The target is a PqqD family protein from an unclassified Rhodococcus.

Target sequence: MSQTFVVEASRVTWTNSGVEIVILDLEGSQYFALNESGCELWPLLVNGTSRDDMIAKLVDEYKISEDVAAQDVDALLDGLLERNIVKVADGSI

Starting nanobody, numbered sequentially rather than by an antibody scheme: QVQLVESGGGSVQAGGSLRLSCAASGSISSIYGMAWFRQAPGKGREGVAVIASSTVYRDAVKGRFTISQDNAKNTLYLQMNSLKPEDTAMYYCAAAEATRRGLRALYIDAAAYWGQGTQVTVSS

Computed backbone of the complex, before any changes:
């Protein structure tokens, strides 16, 4: 079963410096930064993406194993979901 | 441990300006970036601006407010111009510690340190 994850666009605003994305939570009491690998994944999340697509992106960009990429993707997704920055998109089948 | 102390709040007429300051002390080498939040009566606390490697502003204040730092004084500033009654709120300084999660993914850190706040009141 493949889920689609997407940024809650109404909840956040951000700036990409090229080496970092700085994210401000507009509704909660938090802010974040994503490093260079987050800069590769964040645009996917803005448009809606799957776990597997994010893993493939990291494997392709950094030539790491799928297991290492999966650990990084799962940690990122868990953190973003926990903070309500990302949601599972409606209409997942 | 980090301590944050805000100052510079007050009452002004609409269209006026204020500059808020936040003095940071303690173990400040561990903080990643700093931010301003605000809370109007009966509302939740909302983000206003963040400064780290770059700056981010809430749309409602973009072009009117400027966040900046003076690293020599360990002080965060918020220059607020063209103030509106809807800017009336308690303004809070916040700082977050850098954290690592995963091997190549990011740091996501919620604000770990908060000041006591400084009141800004804008009359029409």
């Amino acid at each position: 079963m493949s889920q689609t994850f997407v940024v809650e666009a109404s909840r956040v605003t951000w700036t990409n410096s090229g080496v970092e994305i700085v994210i401000l939570d507009l509704e909660g009491s938090q802010y974040f930064a994503l490093n260079e690998s987050g800069c590769e994944l964040w645009p996917l999340l803005v448009n809606g993406t799957s776990r597997d697509d994010m893993i493939a992106k990291l494997v392709d960009e950094y030539k790491i194993s799928e297991d290492v990429a999966a650990q990084d993707v799962d940690a990122l997704l868990d953190g973003l979901l926990e903070r309500n920055i990302v949601k599972v998109a409606d209409g997942s089948i | 441990q980090v301590q944050l102390v805000e100052s510079g709040g007050g009452s002004v007429q609409a269209g006026g300006s204020l500059r808020l300051s936040c003095a940071a002390s303690g173990s400040i080498s561990s903080i990643y970036g700093m931010a301003w939040f605000r809370q109007a009566p009966g509302k939740g606390r909302e983000g206003v601006a963040v400064i780290a490697s770059s700056t981010v502003y809430r749309d409602a204040v973009k072009g009117r407010f400027t966040i900046s730092q003076d690293n020599a004084k360990n002080t965060l500033y918020l220059q607020m111009n063209s103030l509106k009654p809807e800017d009336t709120a308690m303004y809070y300084c916040a700082a977050a510690e850098a954290t690592r999660r995963g091997l190549r993914a990011l740091y996501i850190d919620a604000a770990a340190y908060w000041g006591q706040g400084t009141q800004v009141t804008v009359s029409s």

Every structure and effect on binding described here is computed, not measured.

## Variant 1: position 95

The p.Ala95Arg replacement is predicted to leave affinity about the same, so the starting nanobody remains the parent sequence. Binder Ala95, in CDR3, only grazes target Tyr31, and the much longer arginine does no more. Binder Leu106 loses its contact with target Leu34 at no evident cost.

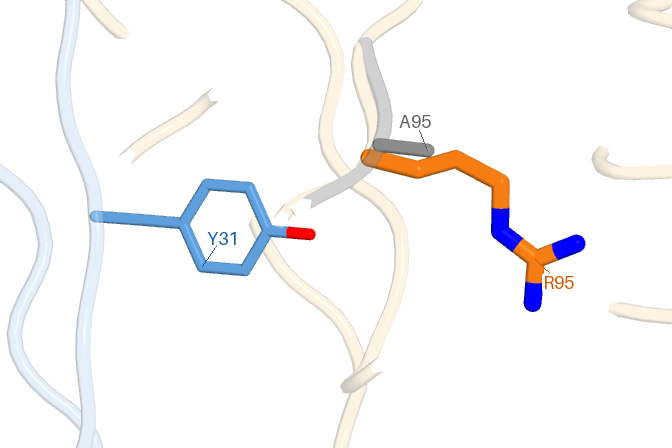
The p.Ala95Arg replacement beside target Tyr31, with the old side chain gray, the new one orange and the target blue. Dashes in these pictures mark polar contacts in a single prediction; a bond that most other predictions lack is treated as absent in the text.

## Variant 2: position 108

Set against the parent sequence, the predicted affinity of p.Ile108Phe comes out even, and the replacement is not kept. In CDR3, Ile108 rests against target Phe32 and Arg83, while phenylalanine rests against target Phe32 and Ala33. This looks like an equal trade of hydrophobic contacts, although the binder also picks up packing against target Thr15 and Asp72 elsewhere.

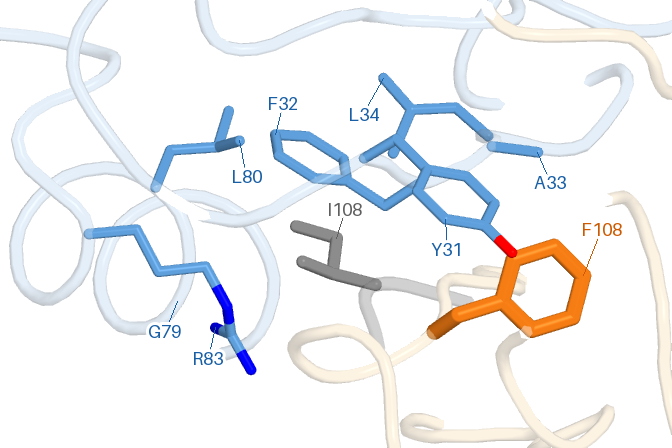
The p.Ile108Phe replacement among target residues including Phe32, Ala33 and Arg83.

## Variant 3: position 58

According to the prediction, p.Arg58Trp binds far worse than the parent sequence and is discarded. Arg58, in CDR2, lies against target Leu26 and hydrogen bonds to its backbone. The variant cannot be placed reliably on the target, but a rigid indole is plausibly a poor substitute for a long, flexible hydrogen bond donor.

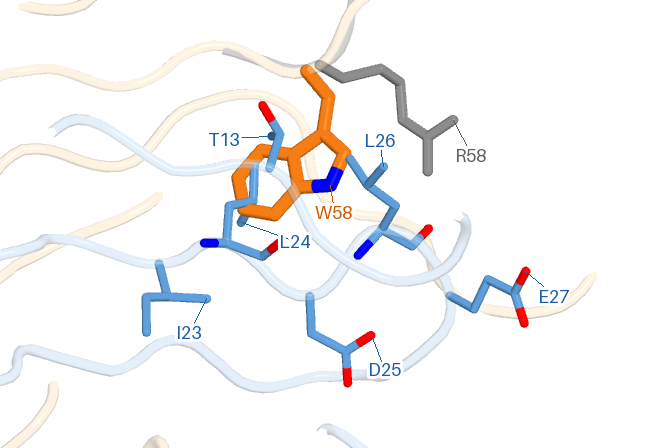
The p.Arg58Trp variant overlaid on the parent pose, near target Thr13, Leu24 and Leu26.

## Variant 4: positions 50, 56 and 103

The p.Val50Thr + p.Val56His + p.Leu103Thr combination severely compromises predicted affinity and is dropped. In the parent sequence, both CDR2 valines contact target Val22 and Leu24. Binder Val50 also reaches target Tyr31, and binder Val56 covers the target strand from Thr13 to Thr15. Leu103, in CDR3, only brushes target Asp72.

No dependable pose emerges. Adding polarity over a largely hydrophobic patch is a likely problem, though the replacements cannot be judged separately.

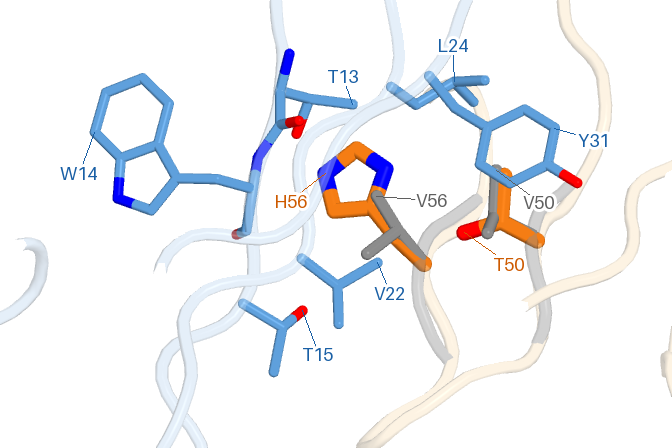
The p.Val56His and p.Val50Thr replacements overlaid on the parent pose, with target Thr13 to Thr15, Val22, Leu24 and Tyr31.

## Variant 5: positions 35, 50 and 53

The modelled affinity of p.Ala35Met + p.Val50Thr + p.Ser53Met comes out far behind, so the parent sequence stands. Binder Ala35 and Val50 both sit against target Tyr31, and binder Ser53 hydrogen bonds to target Glu20. The variant's binding mode is uncertain. Crowding at 35, added polarity at 50 and loss of the hydroxyl at 53 are all possible causes.

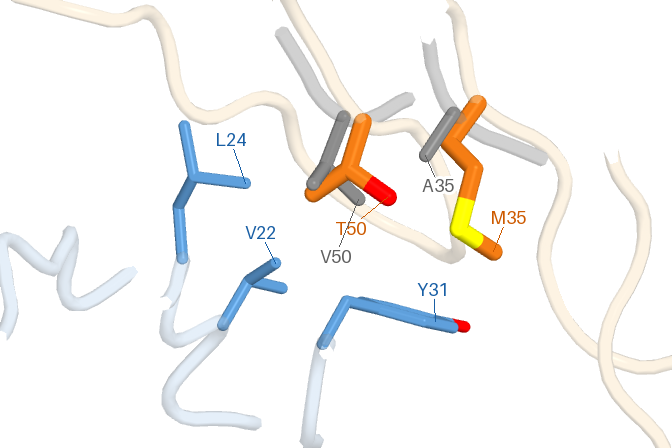
The p.Val50Thr and p.Ala35Met replacements with target Val22, Leu24 and Tyr31.

## Variant 6: position 102

The p.Gly102Asn variant is predicted to bind much like the parent sequence and is not carried forward. Neither residue makes a lasting target contact from this CDR3 position. Packing against target Leu34 passes from binder Leu106 to Tyr107, and binder Ala111 meets target Tyr31, with no net benefit.

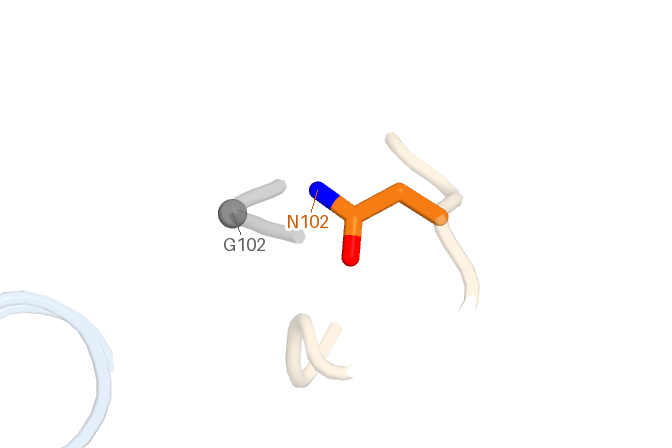
The p.Gly102Asn replacement, with the parent overlaid on the variant pose and no target residue close enough to draw.

## Variant 7: positions 32, 105 and 108

The p.Tyr32Ser + p.Ala105Leu + p.Ile108Phe combination boosts predicted affinity and becomes the parent sequence. Binder Ala105 offers only a backbone hydrogen bond to target Asn35. Leucine keeps a backbone bond there and adds packing against Ser37, Asp72 and Leu76 on the target's helices.

In CDR1, serine gives up the contacts Tyr32 makes with target Glu20 and Ala33, while binder Phe108 leans on target Arg83. Elsewhere, binder Ser53 engages target Glu20 more fully, binder Arg104 gains a salt bridge to target Asp72, and binder Trp114 leaves target Ser29.

Leucine filling unused space is an attractive explanation, especially as p.Ile108Phe alone is neutral, but the gain can only be assigned to the combination.

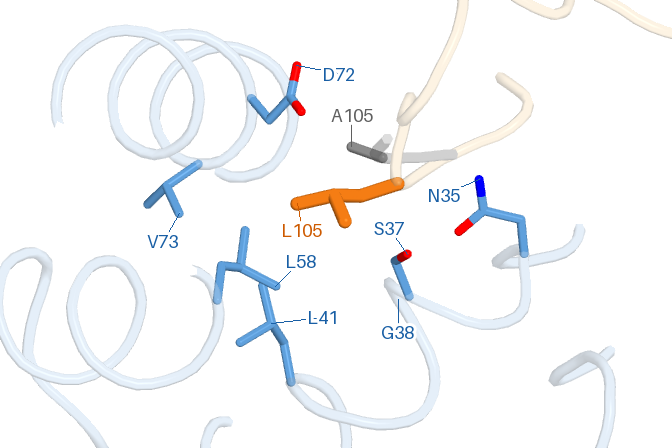
The p.Ala105Leu replacement among target residues including Asn35, Ser37 and Asp72.

## Variant 8: positions 56, 105 and 109

Against the new parent sequence, the computed affinity of p.Val56Tyr + p.Leu105Ile + p.Asp109Phe falls far behind, and the set is rejected. Binder Val56 and Leu105 are well packed on the target's strands and helices respectively, whereas binder Asp109 only skims target Tyr31 to Ala33. With no trustworthy pose, the cause is conjecture: tyrosine may be too large, beta-branched isoleucine may fit poorly, or losing the charge at 109 may matter.

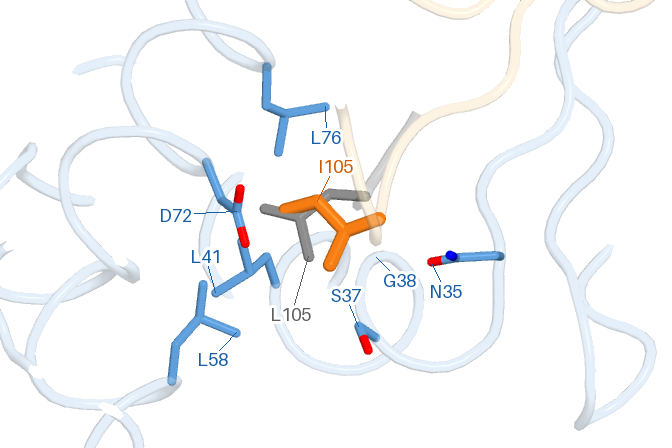
The p.Leu105Ile replacement near target Asn35, Ser37, Asp72 and Leu76.

## Variant 9: position 95

According to the prediction, p.Ala95Gly binds about as well as the parent sequence, which stays. Glycine, like alanine, makes only glancing contact with target Tyr31. Since arginine is also neutral here, this side chain appears to contribute little to the interface.

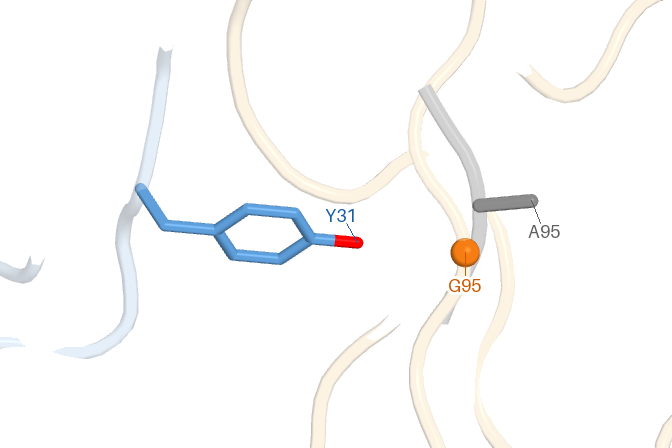
The p.Ala95Gly replacement beside target Tyr31.

## Variant 10: position 111

The p.Ala111Met replacement sharply reduces predicted affinity and is not kept. Ala111, in CDR3, contacts target Tyr31, and methionine retains that contact while reaching target Ser29. Its surroundings change, however. Binder Ser32 and Ala52 gain contacts with target Tyr31, binder Ala35 and Phe37 lose theirs, and binder Val50 comes off target Val22. The longer side chain probably displaces packing that is worth more than the new contacts.

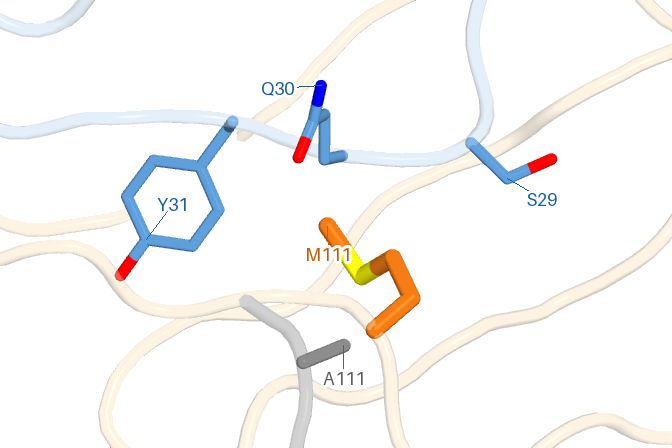
The p.Ala111Met replacement with target Ser29, Gln30 and Tyr31.

## Variant 11: position 107

The predicted affinity of p.Tyr107Ser comes out behind that of the parent sequence, so tyrosine stays. This CDR3 residue lies over target Ala33 and Asn35 and pairs its backbone with that of Ala33. Serine loses the packing and bonds through its backbone to target Asn35 instead. The salt bridge from binder Arg104 to target Asp72 also goes, and new contacts with target Ser29 and Ser37 do not compensate. The ring may help hold the loop in register.

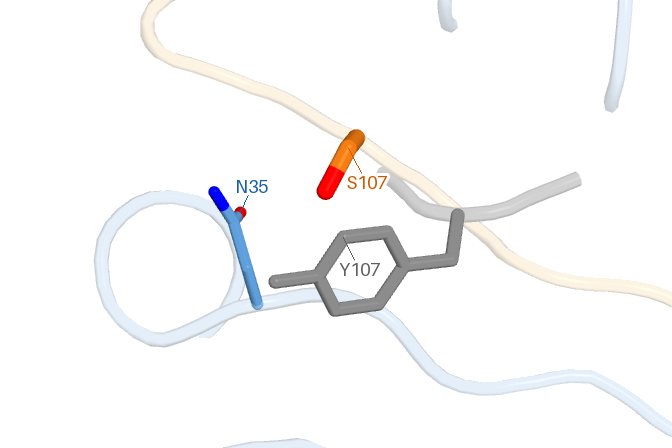
The p.Tyr107Ser replacement beside target Asn35, with the parent overlaid on the variant pose.

## Variant 12: position 53

The p.Ser53Asn variant is predicted to bind better and becomes the parent sequence. In CDR2, Ser53 hydrogen bonds to target Ser17 and Glu20. Asparagine lets go of Ser17 but keeps the Glu20 interactions, and neighbouring binder Ser54 now bonds to that glutamate through both backbone and side chain.

A fuller set of donors around the carboxylate probably explains the gain. Elsewhere, binder Arg104 gains packing against target Asp72, while binder Val56 loses target Thr15.

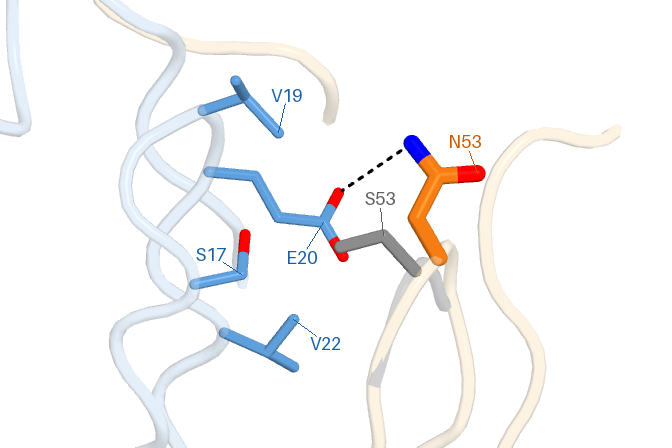
The p.Ser53Asn replacement with target Ser17, Val19, Glu20 and Val22.

## Variant 13: positions 53, 106 and 108

The p.Asn53Gly + p.Leu106Ile + p.Phe108Trp combination greatly weakens predicted affinity and is discarded. No convincing pose is found, so only the old contacts offer clues. Glycine removes a side chain that bonds to target Glu20, isoleucine reshapes the one touching target Leu34, and tryptophan enlarges a ring that now lies along target Tyr31, Phe32 and Ala33. Any of these could contribute.

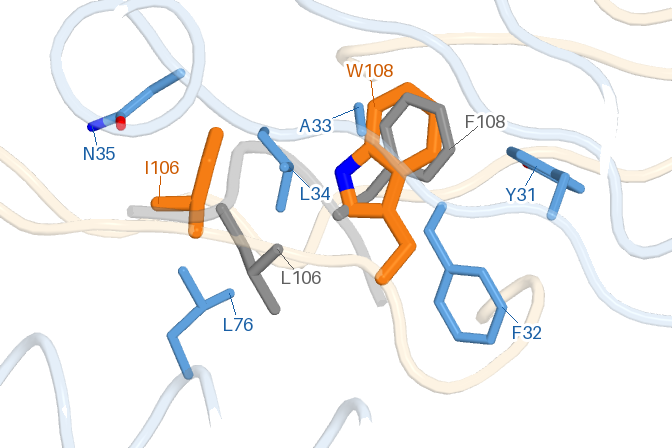
The p.Phe108Trp and p.Leu106Ile replacements with target Tyr31 to Asn35 and Leu76.

## Variant 14: position 108

Set against the parent sequence, the computed affinity of p.Phe108Met comes out behind, and phenylalanine is retained. Binder Phe108 spans target Tyr31 to Ala33 and makes a backbone-to-backbone hydrogen bond with Ala33. Methionine holds only target Phe32, and other CDR3 contacts with target Val19, Asp72 and Ala75 disappear. Isoleucine matches phenylalanine in the starting sequence, so the issue may be methionine's flexibility, or a preference for the ring that depends on the later replacements.

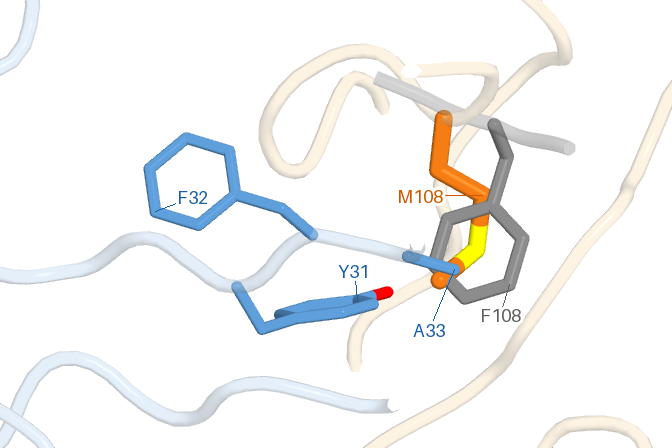
The p.Phe108Met replacement with target Tyr31, Phe32 and Ala33.

## Variant 15: position 105

According to the prediction, p.Leu105Trp binds worse than the parent sequence and is dropped. Binder Leu105 nestles among target Ser37, Gly38, Asp72 and Leu76. Tryptophan keeps Asp72 and Leu76 but misses Ser37 and Gly38. Binder Arg104 and Leu106 also lose packing, and binder Ser54 loses its side-chain bond to target Glu20. The indole seems too bulky to settle where leucine does.

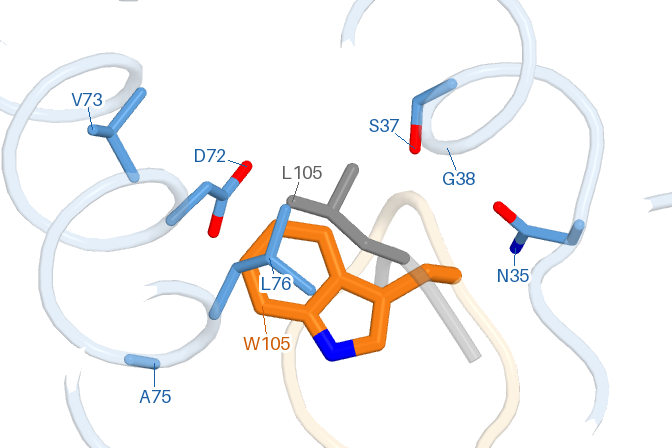
The p.Leu105Trp replacement near target Ser37, Gly38, Asp72 and Leu76.

## Variant 16: positions 58, 95 and 105

The p.Arg58Glu + p.Ala95Asn + p.Leu105Ala combination badly compromises modelled affinity and is not kept. Glutamate cannot donate arginine's hydrogen bond to the backbone of target Leu26 and makes only faint contact. Binder Ala105 still touches target Asp72 and bonds through its backbone to target Ser37, but no longer reaches Gly38 or Leu76. Binder Asn95 stays marginal to target Tyr31. Positions 58 and 105 are the likelier causes, though their shares are unknown.

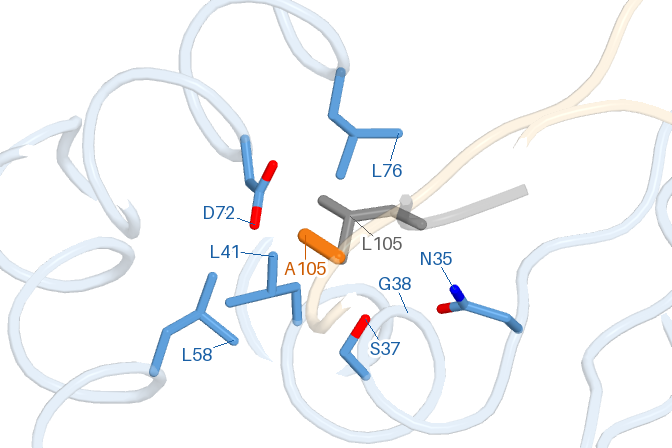
The p.Leu105Ala replacement near target Ser37, Gly38, Asp72 and Leu76.

## Variant 17: positions 50, 56 and 108

The predicted affinity of p.Val50Ile + p.Val56Tyr + p.Phe108Leu comes out far behind, leaving the parent sequence unchanged. This variant has no well-defined placement. Enlarging both valines may overcrowd target Val22 and Leu24, while leucine may cover target Tyr31 to Ala33 less well than the ring. Every variant altering either valine fares much worse, but none changes one alone.

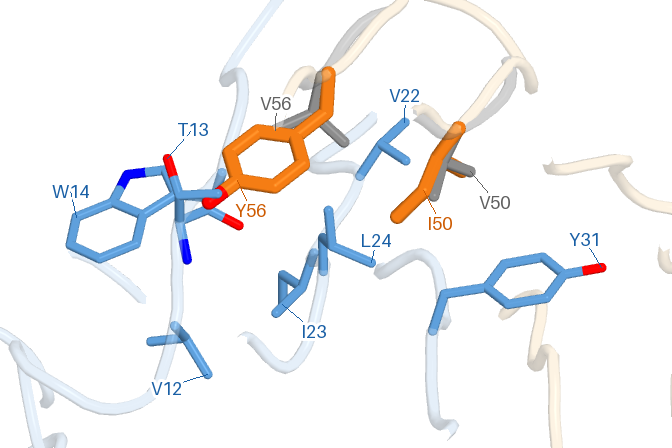
The p.Val56Tyr and p.Val50Ile replacements overlaid on the parent pose, near target Thr13, Trp14, Val22, Leu24 and Tyr31.

## The resulting design

The best design carries p.Tyr32Ser + p.Ser53Asn + p.Ala105Leu + p.Ile108Phe. It is predicted to bind far better than the starting nanobody, with moderate confidence in the modelled interface.

Final sequence: QVQLVESGGGSVQAGGSLRLSCAASGSISSISGMAWFRQAPGKGREGVAVIANSTVYRDAVKGRFTISQDNAKNTLYLQMNSLKPEDTAMYYCAAAEATRRGLRLLYFDAAAYWGQGTQVTVSS

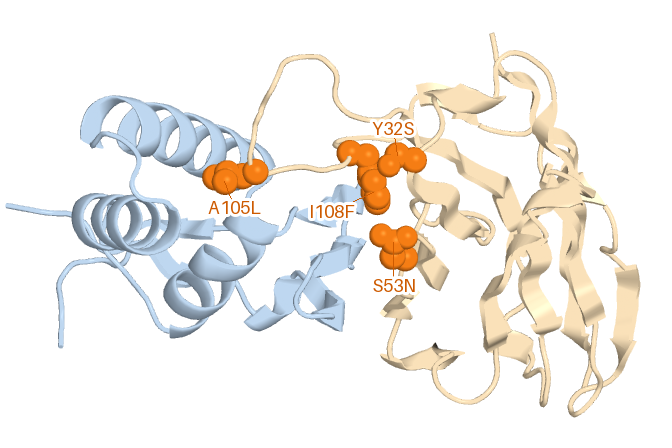
The whole final complex, with the target pale blue, the binder pale orange and side chains that differ from the start as orange spheres.

On the target's strands, the predictions favor compact nonpolar side chains: binder Val50 and Val56 over target Val22 and Leu24, and binder Ala35 and Ala111 against target Tyr31. Of these, only position 111 is tested alone. Around that patch they favor hydrogen bond donors, with binder Asn53 and Ser54 meeting target Glu20 and binder Arg58 reaching the backbone of target Leu26.

In CDR3, they favor a medium-sized leucine at 105 against the target's helices, and tyrosine at 107 and phenylalanine at 108 along target Tyr31 to Asn35, where backbone hydrogen bonds anchor the loop. Binder positions 95 and 102 tolerate the replacements tried but gain nothing from them.

The changes to avoid, by these predictions, are extra bulk at 111, tryptophan at 105, serine at 107, methionine at 108 and loss of arginine at 58. On the weaker evidence of combined replacements, larger or more polar residues at 50 and 56 are also best avoided.